A nanobody against an Fe-S metabolism associated protein

The target is a bacterial Fe-S metabolism associated domain-containing protein, or possibly one domain of it.

Target sequence: MRKLPERLEEIIEDFNYCEGQEKLEYLLEFAESLPPLPNWLQGRQAEMDQVHECITPIFIYPEKKGDGFFFHFDIPQESPTVRGFGAVLQQAFDGATLAQLQAVPNEFYLKMGLQSVLSGQRLNGISAMLAHMKRLAADLSIQ

Starting nanobody sequence: DVQLVESGGGLVQPGGSLRLSCAASESILSFILLAWYRQGPGEQRELVAVIKRDGSTTYADSVKGRFTISRDNAKNMVYLLMSNLRPEDTAVYYCNRGSPRPWGQGTQVTVSS

This is the structural model for those sequences.
Amino acid sequence: MRKLPERLEEIIEDFNYCEGQEKLEYLLEFAESLPPLPNWLQGRQAEMDQVHECITPIFIYPEKKGDGFFFHFDIPQESPTVRGFGAVLQQAFDGATLAQLQAVPNEFYLKMGLQSVLSGQRLNGISAMLAHMKRLAADLSIQ
Amino acid sequence: DVQLVESGGGLVQPGGSLRLSCAASESILSFILLAWYRQGPGEQRELVAVIKRDGSTTYADSVKGRFTISRDNAKNMVYLLMSNLRPEDTAVYYCNRGSPRPWGQGTQVTVSS
């Protein structure tokens, strides 16, 4: 229950091998891996959850398959740092259970050292994105 | 999407050497990190060696001095030269760039008398 998802631990370790601006460059590699919305979700932004805490228009949609969760992100191409966070979150929690999601503190980016290369506003955005994912997963678990 | 395919594993005696190869389907020039991981029976996958784009390397304490990671950007290859192998090095070895891709099938290394 308190164990972090294995993929998140791997990502954290990888970031800790990066120093200074290498952390930002590595995050941008993740941005390149963020897939577009699947066809069945395109044009349905009104059904997605907007992360209002962020200036960047971020939309999240949860899927549940068994007891595992999967997340789709709609984030503008001109916001590559935010897209990088979306990709990290999507990958870290791919197939995660509700317990695994809830076990991760919203400030998990501190373990990656991202505070050394990102503004407080950006870091608050990451926390908000994860908080929204947790709420979405909890809501979907009741249904 | 970049595919990474591991090869070069096999059965070796303690003290032996092997070179593992990782072939990428696309250019690896821009990848900040390339790494080898391993997973022994019933164990979690652990990071073994990292090579950065600038050529610098880092190793897990358990393999320092015995393993060497390298990258050949022209051939889109990553290598792991393993020397003085021990039974504890027995595992399936995987390469990855850190971004999520499905893990490859890996390559089995078995160190046994």

The site is mostly helical and acidic, with the target's Tyr17, Tyr26 and Phe30 set among carboxylates. Numbering runs sequentially along each chain, without an antibody scheme. All structures and outcomes here come from computation, not measurement. Each mutant carries swaps in the binder and is compared with the template, the best design so far.

1. Q: Ile32 in CDR1 lies against target Glu25, Tyr26 and Glu29, and Thr58 in CDR2 against Tyr17. What does Ile32Val/Thr58Phe do?

A: The mutant is a better predicted binder and becomes the template. Both positions keep their partners. Phenylalanine may cover Tyr17 more fully, though neither swap is tested alone.

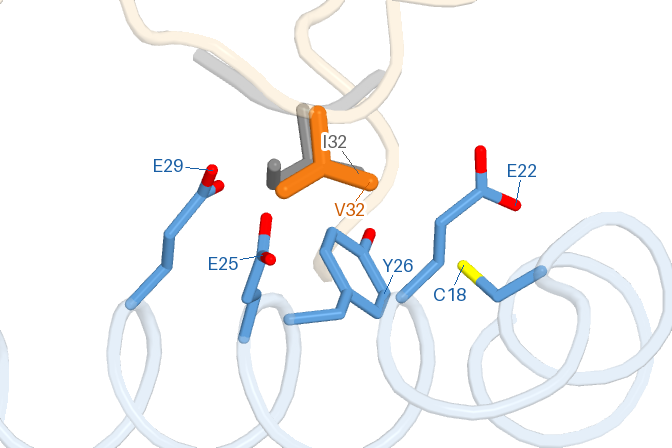
Ile32Val near target Glu25, Tyr26 and Glu29, with the old side chain gray, the new one orange and target residues blue. Throughout, dashed lines are the polar contacts of just the one model drawn; the text counts only contacts that most of the models share.

2. Q: In CDR1, Ser30 grazes target Glu29, while Leu34 has no lasting contact. How does Ser30Arg/Leu34Met fare?

A: It is a better predicted binder, and both swaps are kept. Arg30 forms a salt bridge with target Glu32, plausibly suiting this acidic surface. Binder Phe31 also settles against Glu29, while binder Leu33 loses its packing.

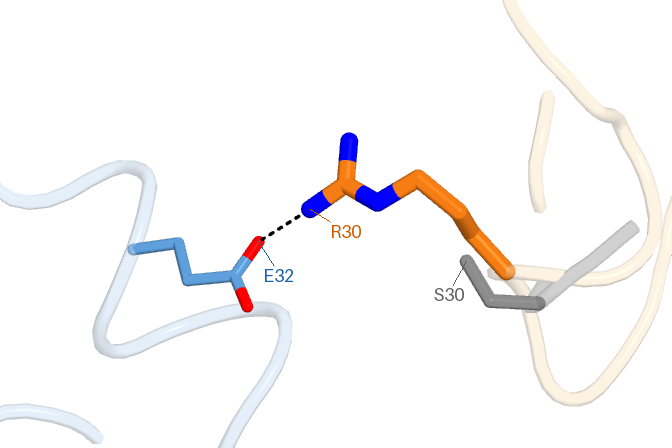
Ser30Arg beside target Glu32.

3. Q: Val32 rests against target Glu22, Glu25 and Tyr26, with a backbone hydrogen bond to Glu29. What follows from Val32His?

A: The result is a far poorer predicted binder. No reliable pose emerges, so it is only an inference that the larger, polar ring fits badly here.

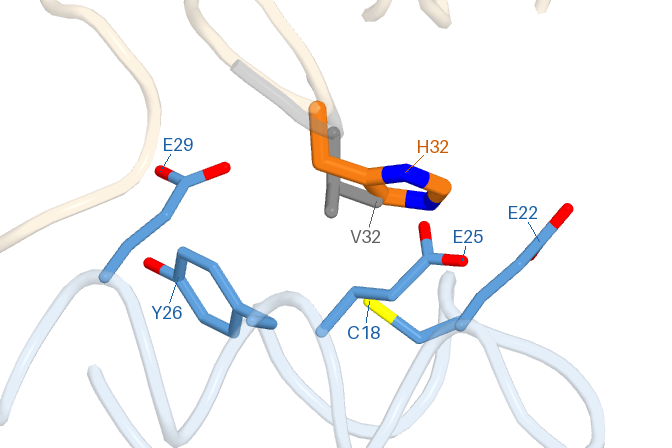
Val32His among target Glu22, Glu25, Tyr26 and Glu29.

4. Q: Leu33 in CDR1 brushes target Asp14, Tyr17 and Cys18, and Gly98 in CDR3 brushes Asp14 and Tyr26. What about Leu33Met/Gly98Leu?

A: This is a poorer predicted binder. Both new side chains pack against the target, but binder Ser99 loses its backbone bond to Arg7, and Pro100 leaves target Tyr26 and Phe30. The added bulk may displace CDR3.

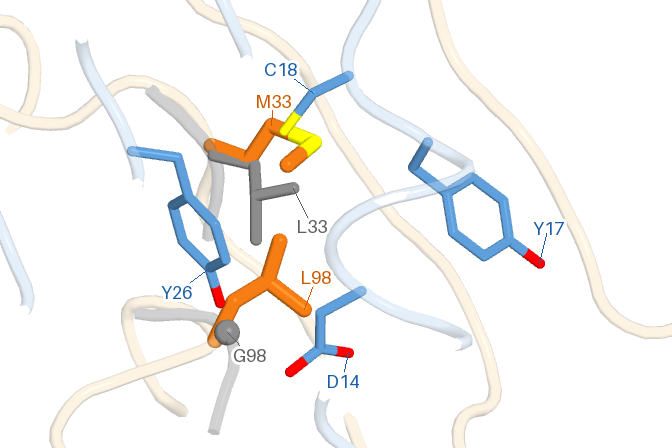
Leu33Met/Gly98Leu with target Asp14, Tyr17, Cys18 and Tyr26.

5. Q: What happens when Gly98Pro alone replaces that lightly touching glycine?

A: The mutant is a poorer predicted binder. Pro98 meets target Tyr26, but binder Pro100 loses that ring and Ser99 loses its hydrogen bonds to target Asp14. Glycine's flexibility may help its neighbors sit well.

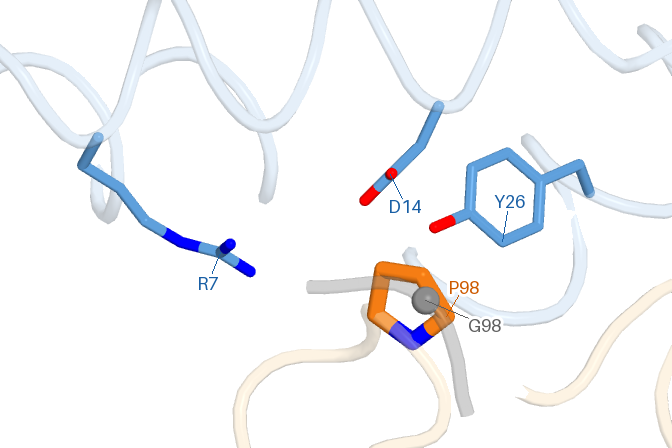
Gly98Pro near target Arg7, Asp14 and Tyr26.

6. Q: Arg53 in CDR2 forms a salt bridge with target Glu25, and Arg101 in CDR3 skims Arg7 and Gln91. How does Arg53Phe/Arg101Lys compare?

A: It is a much poorer predicted binder. Neither new residue holds a contact, and the pose shifts, pulling framework Leu47 off target Tyr17. The lost bridge is a likely contributor.

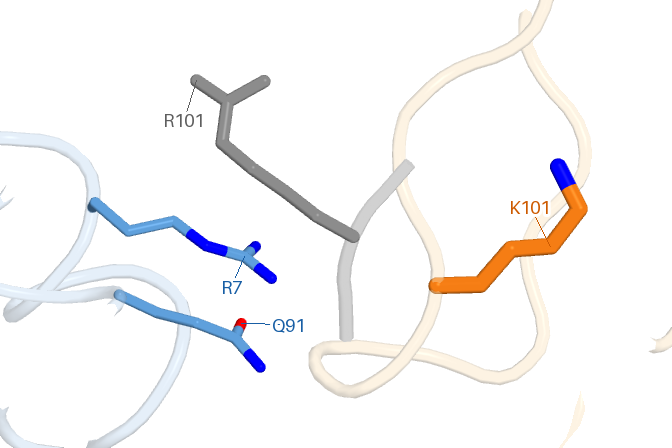
Arg101Lys with target Arg7 and Gln91.

7. Q: What does Arg53Ser do by itself, at the position paired with target Glu25?

A: This too is a far poorer predicted binder. Serine finds no stable partner, and binder Ser99 loses its backbone bond to target Arg7. The single swap suggests that arginine's reach and charge matter here.

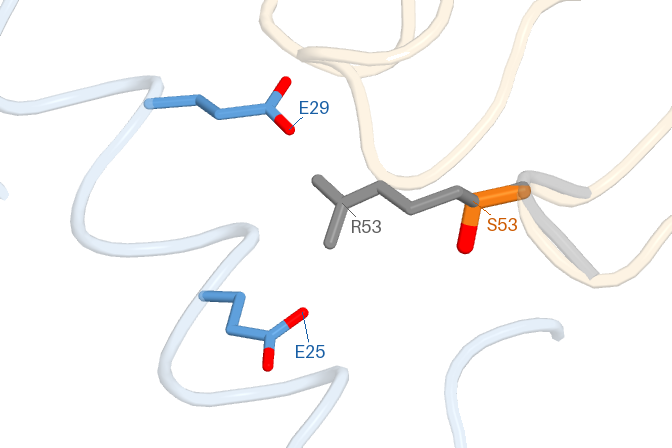
Arg53Ser near target Glu25 and Glu29.

8. Q: Leu33 only grazes the target, while Phe58 lies against its Tyr17. What comes of Leu33Val/Phe58Tyr?

A: The mutant is a much poorer predicted binder. Val33 makes only faint contact, and Tyr58 keeps Tyr17 while adding a hydrogen bond to target Glu19. These contacts do not explain the drop.

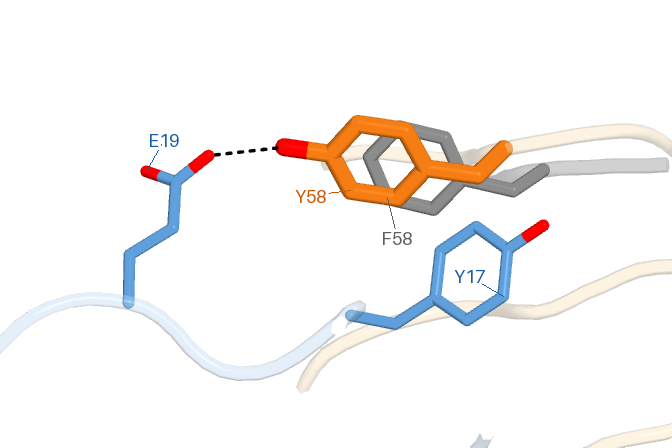
Phe58Tyr beside target Tyr17 and Glu19.

9. Q: Phe58 contacts target Tyr17, and Ser99 in CDR3 hydrogen-bonds to Arg7, Asp14 and Tyr26. How does Phe58Asp/Ser99Asp turn out?

A: It is a far poorer predicted binder. Asp58 still touches Tyr17, but Asp99 keeps only the backbone bond to Tyr26. The acidic site probably repels the added negative charges.

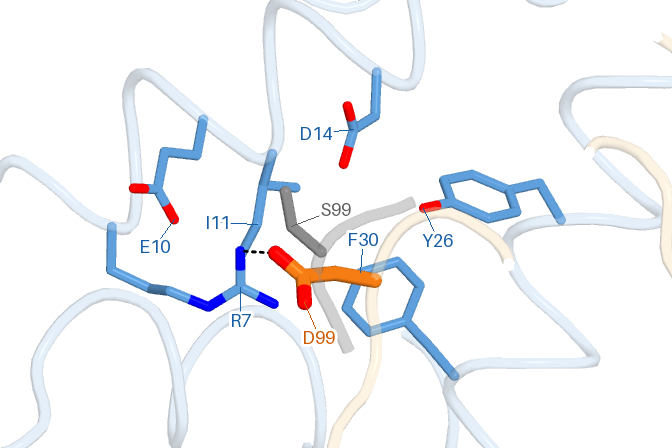
Ser99Asp among target Arg7, Glu10, Asp14 and Tyr26.

10. Q: With Arg30 bridging to target Glu32 and Phe58 against Tyr17, what does Arg30Val/Phe58Leu bring?

A: The outcome is a much poorer predicted binder. Leu58 retains Tyr17, but the bridge disappears and binder Phe31 leaves target Glu29. Losing the charge, the aromatic ring or both could be responsible.

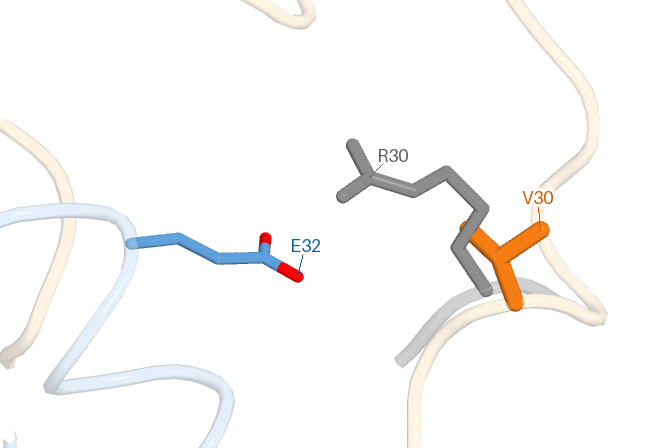
Arg30Val beside target Glu32.

11. Q: Gly98 skims target Asp14 and Tyr26, and Ser99 bonds to both and to Arg7. What about Gly98Ser/Ser99Ile?

A: This is a poorer predicted binder. Ser98 bonds to target Tyr26 and Glu29, and Ile99 lies against Glu29 and Phe30. Those gains apparently fail to offset the lost Ser99 bonds and binder Pro100's departure from Tyr26.

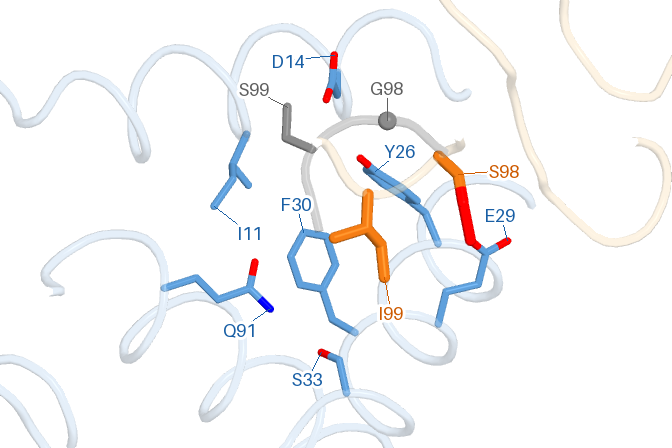
Gly98Ser/Ser99Ile with target Asp14, Tyr26, Glu29 and Phe30.

12. Q: Lys52 in CDR2 bridges to target Glu22 and bonds to the Tyr17 backbone, while Gly98 and Arg101 touch the target lightly. How does Lys52Gln/Gly98Arg/Arg101Lys fare?

A: It is a poorer predicted binder. Arg98 gains salt bridges to target Glu13 and Asp14, but Gln52 loses both of lysine's interactions. The pose shifts and framework Tyr37 loses its bond to Asp14, so the new bridges may cost more than they return.

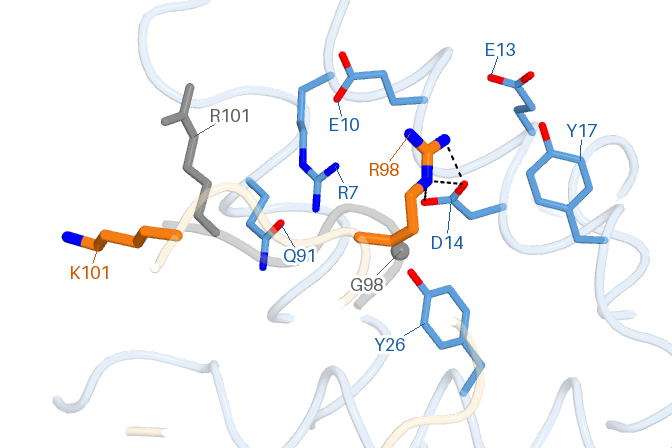
Gly98Arg/Arg101Lys near target Arg7, Glu13, Asp14 and Gln91.

13. Q: Phe31 in CDR1 rests on target Glu29, and Pro100 in CDR3 on Tyr26 and Phe30. What does Phe31Arg/Pro100Ser do?

A: The mutant is a comparable predicted binder, and the template stays. Arg31 bridges to target Glu32, while Ser100 gives up the aromatic contacts. Gain and loss may cancel.

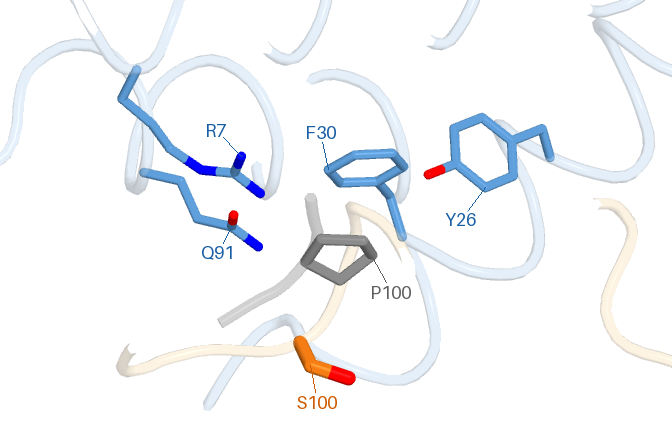
Pro100Ser with target Arg7, Tyr26, Phe30 and Gln91.

14. Q: How does Pro100Ile play out against the same target rings, Tyr26 and Phe30?

A: It is a better predicted binder and the new template. Ile100 keeps both rings and adds target Glu29, probably filling the patch more fully. Binder Arg97 gains a backbone bond to Tyr26, and Arg101 now lies against target Arg7 and Gln91.

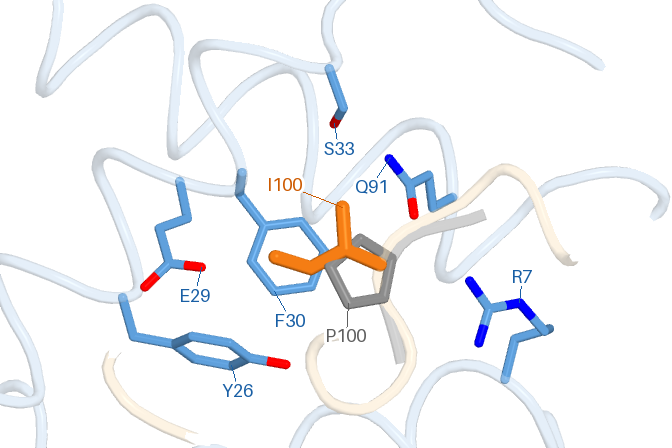
Pro100Ile near target Tyr26, Glu29 and Phe30.

15. Q: Leu33 now sits against target Tyr26. What follows from Leu33Asn?

A: The result is a far poorer predicted binder. Asn33 trades that packing for a hydrogen bond to the backbone of target Asp14, which may not repay the cost of taking a polar amide out of water.

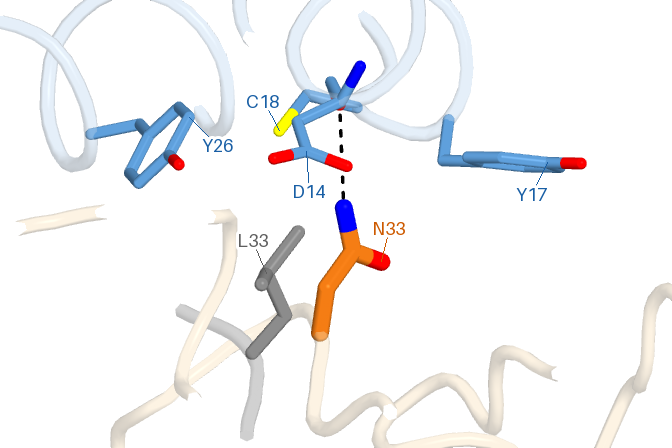
Leu33Asn among target Asp14, Tyr17, Cys18 and Tyr26.

16. Q: Leu29 in CDR1 has no stable contact, Ser99 bonds to target Asp14 and Tyr26, and Arg101 meets target Gln91, Asp94 and the like-charged Arg7. What comes of Leu29Ser/Ser99Pro/Arg101Asn?

A: This is a better predicted binder, and all three swaps carry forward. Pro99 nestles against target Glu10, Ile11 and Asp14. Asn101 keeps Gln91 and hydrogen-bonds to Arg7, while Ser29 remains unengaged. New packing and relief of repulsion may both help, but their shares cannot be separated.

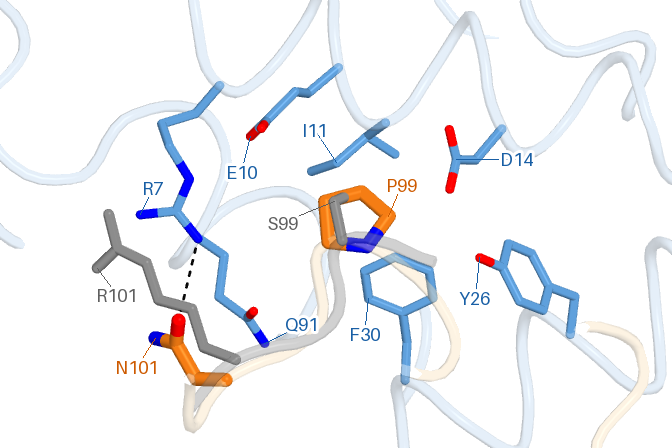
Ser99Pro/Arg101Asn with target Arg7, Glu10, Ile11, Asp14 and Gln91.

17. Q: Phe31 leans on target Glu29, and Arg53 pairs with Glu25. How does Phe31Ser/Arg53Lys compare?

A: It is a much poorer predicted binder. Lys53 preserves the bridge, but Ser31 hardly reaches Glu29, and binder Arg30 loses target Glu32. The phenyl ring may steady CDR1, or lysine may be an inadequate substitute.

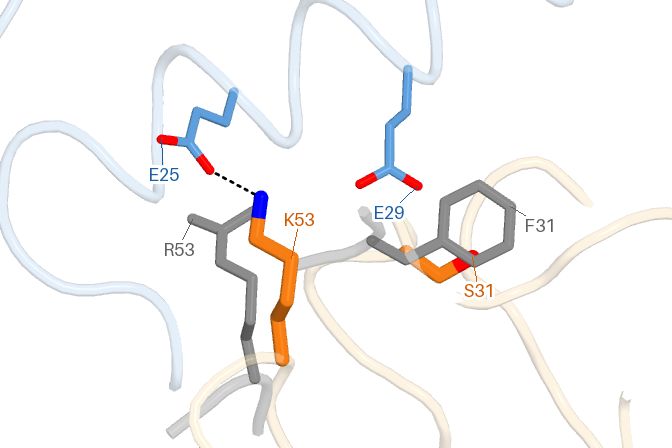
Phe31Ser/Arg53Lys beside target Glu25 and Glu29.

18. Q: Arg53 bridges to target Glu25, and Ile100 lies against Glu29 and Phe30. What does Arg53Ile/Ile100Asn bring?

A: The mutant is a far poorer predicted binder. Ile53 has no lasting partner, and Asn100 only grazes target Arg7 and Gln91. The lost bridge and lost packing probably both count.

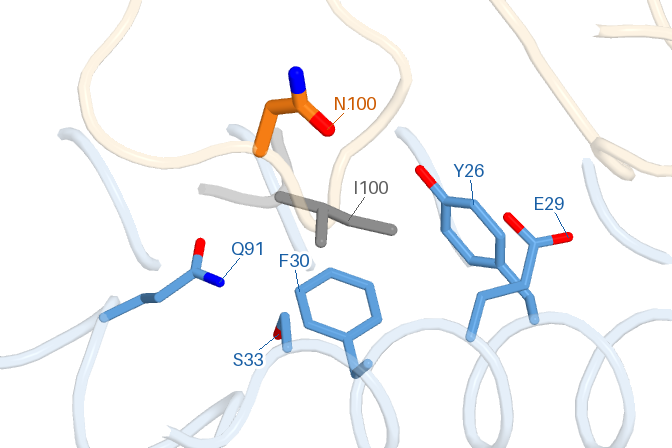
Ile100Asn near target Glu29, Phe30 and Gln91.

The best design is mutant 16, a far better predicted binder than the start, with a confidently modelled interface. It carries Leu29Ser/Ser30Arg/Ile32Val/Leu34Met/Thr58Phe/Ser99Pro/Pro100Ile/Arg101Asn.

Final sequence: DVQLVESGGGLVQPGGSLRLSCAASESISRFVLMAWYRQGPGEQRELVAVIKRDGSTFYADSVKGRFTISRDNAKNMVYLLMSNLRPEDTAVYYCNRGPINPWGQGTQVTVSS

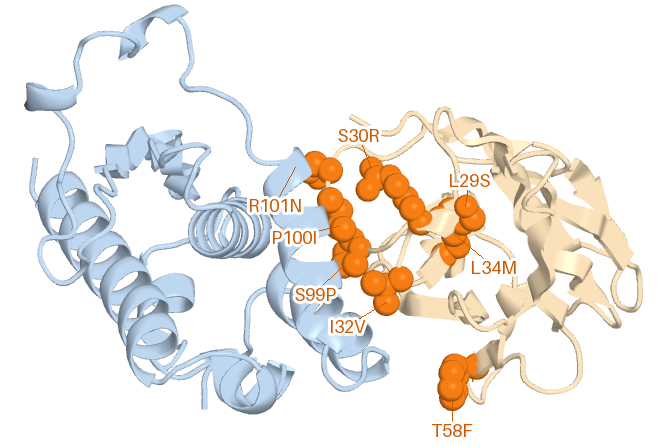
The final complex, with the target pale blue, the binder pale orange and side chains that differ from the start as orange spheres.

The predictions favor positive binder residues facing the target's glutamates: Arg30 at Glu32, Arg45 at Glu10, Lys52 at Glu22, Arg97 at Glu29 and Glu32, and, most directly tested, Arg53 at Glu25. Between these they favor nonpolar packing, with Val32 and Leu33 on target Tyr26, Phe31 on Glu29, Ile100 on target Phe30, and Leu47, Val50 and Phe58 around Tyr17. Binder Pro99 and a neutral Asn101 near target Arg7 are supported only as part of a combined change.

The predictions argue against histidine at binder position 32, asparagine at 33 and serine at 53. Every mutant that replaces Gly98 or Phe58, including the one adding acidic residues, is also a poorer predicted binder, though most carry several swaps. Avoid gaining a new hydrogen bond or salt bridge at the expense of neighboring contacts.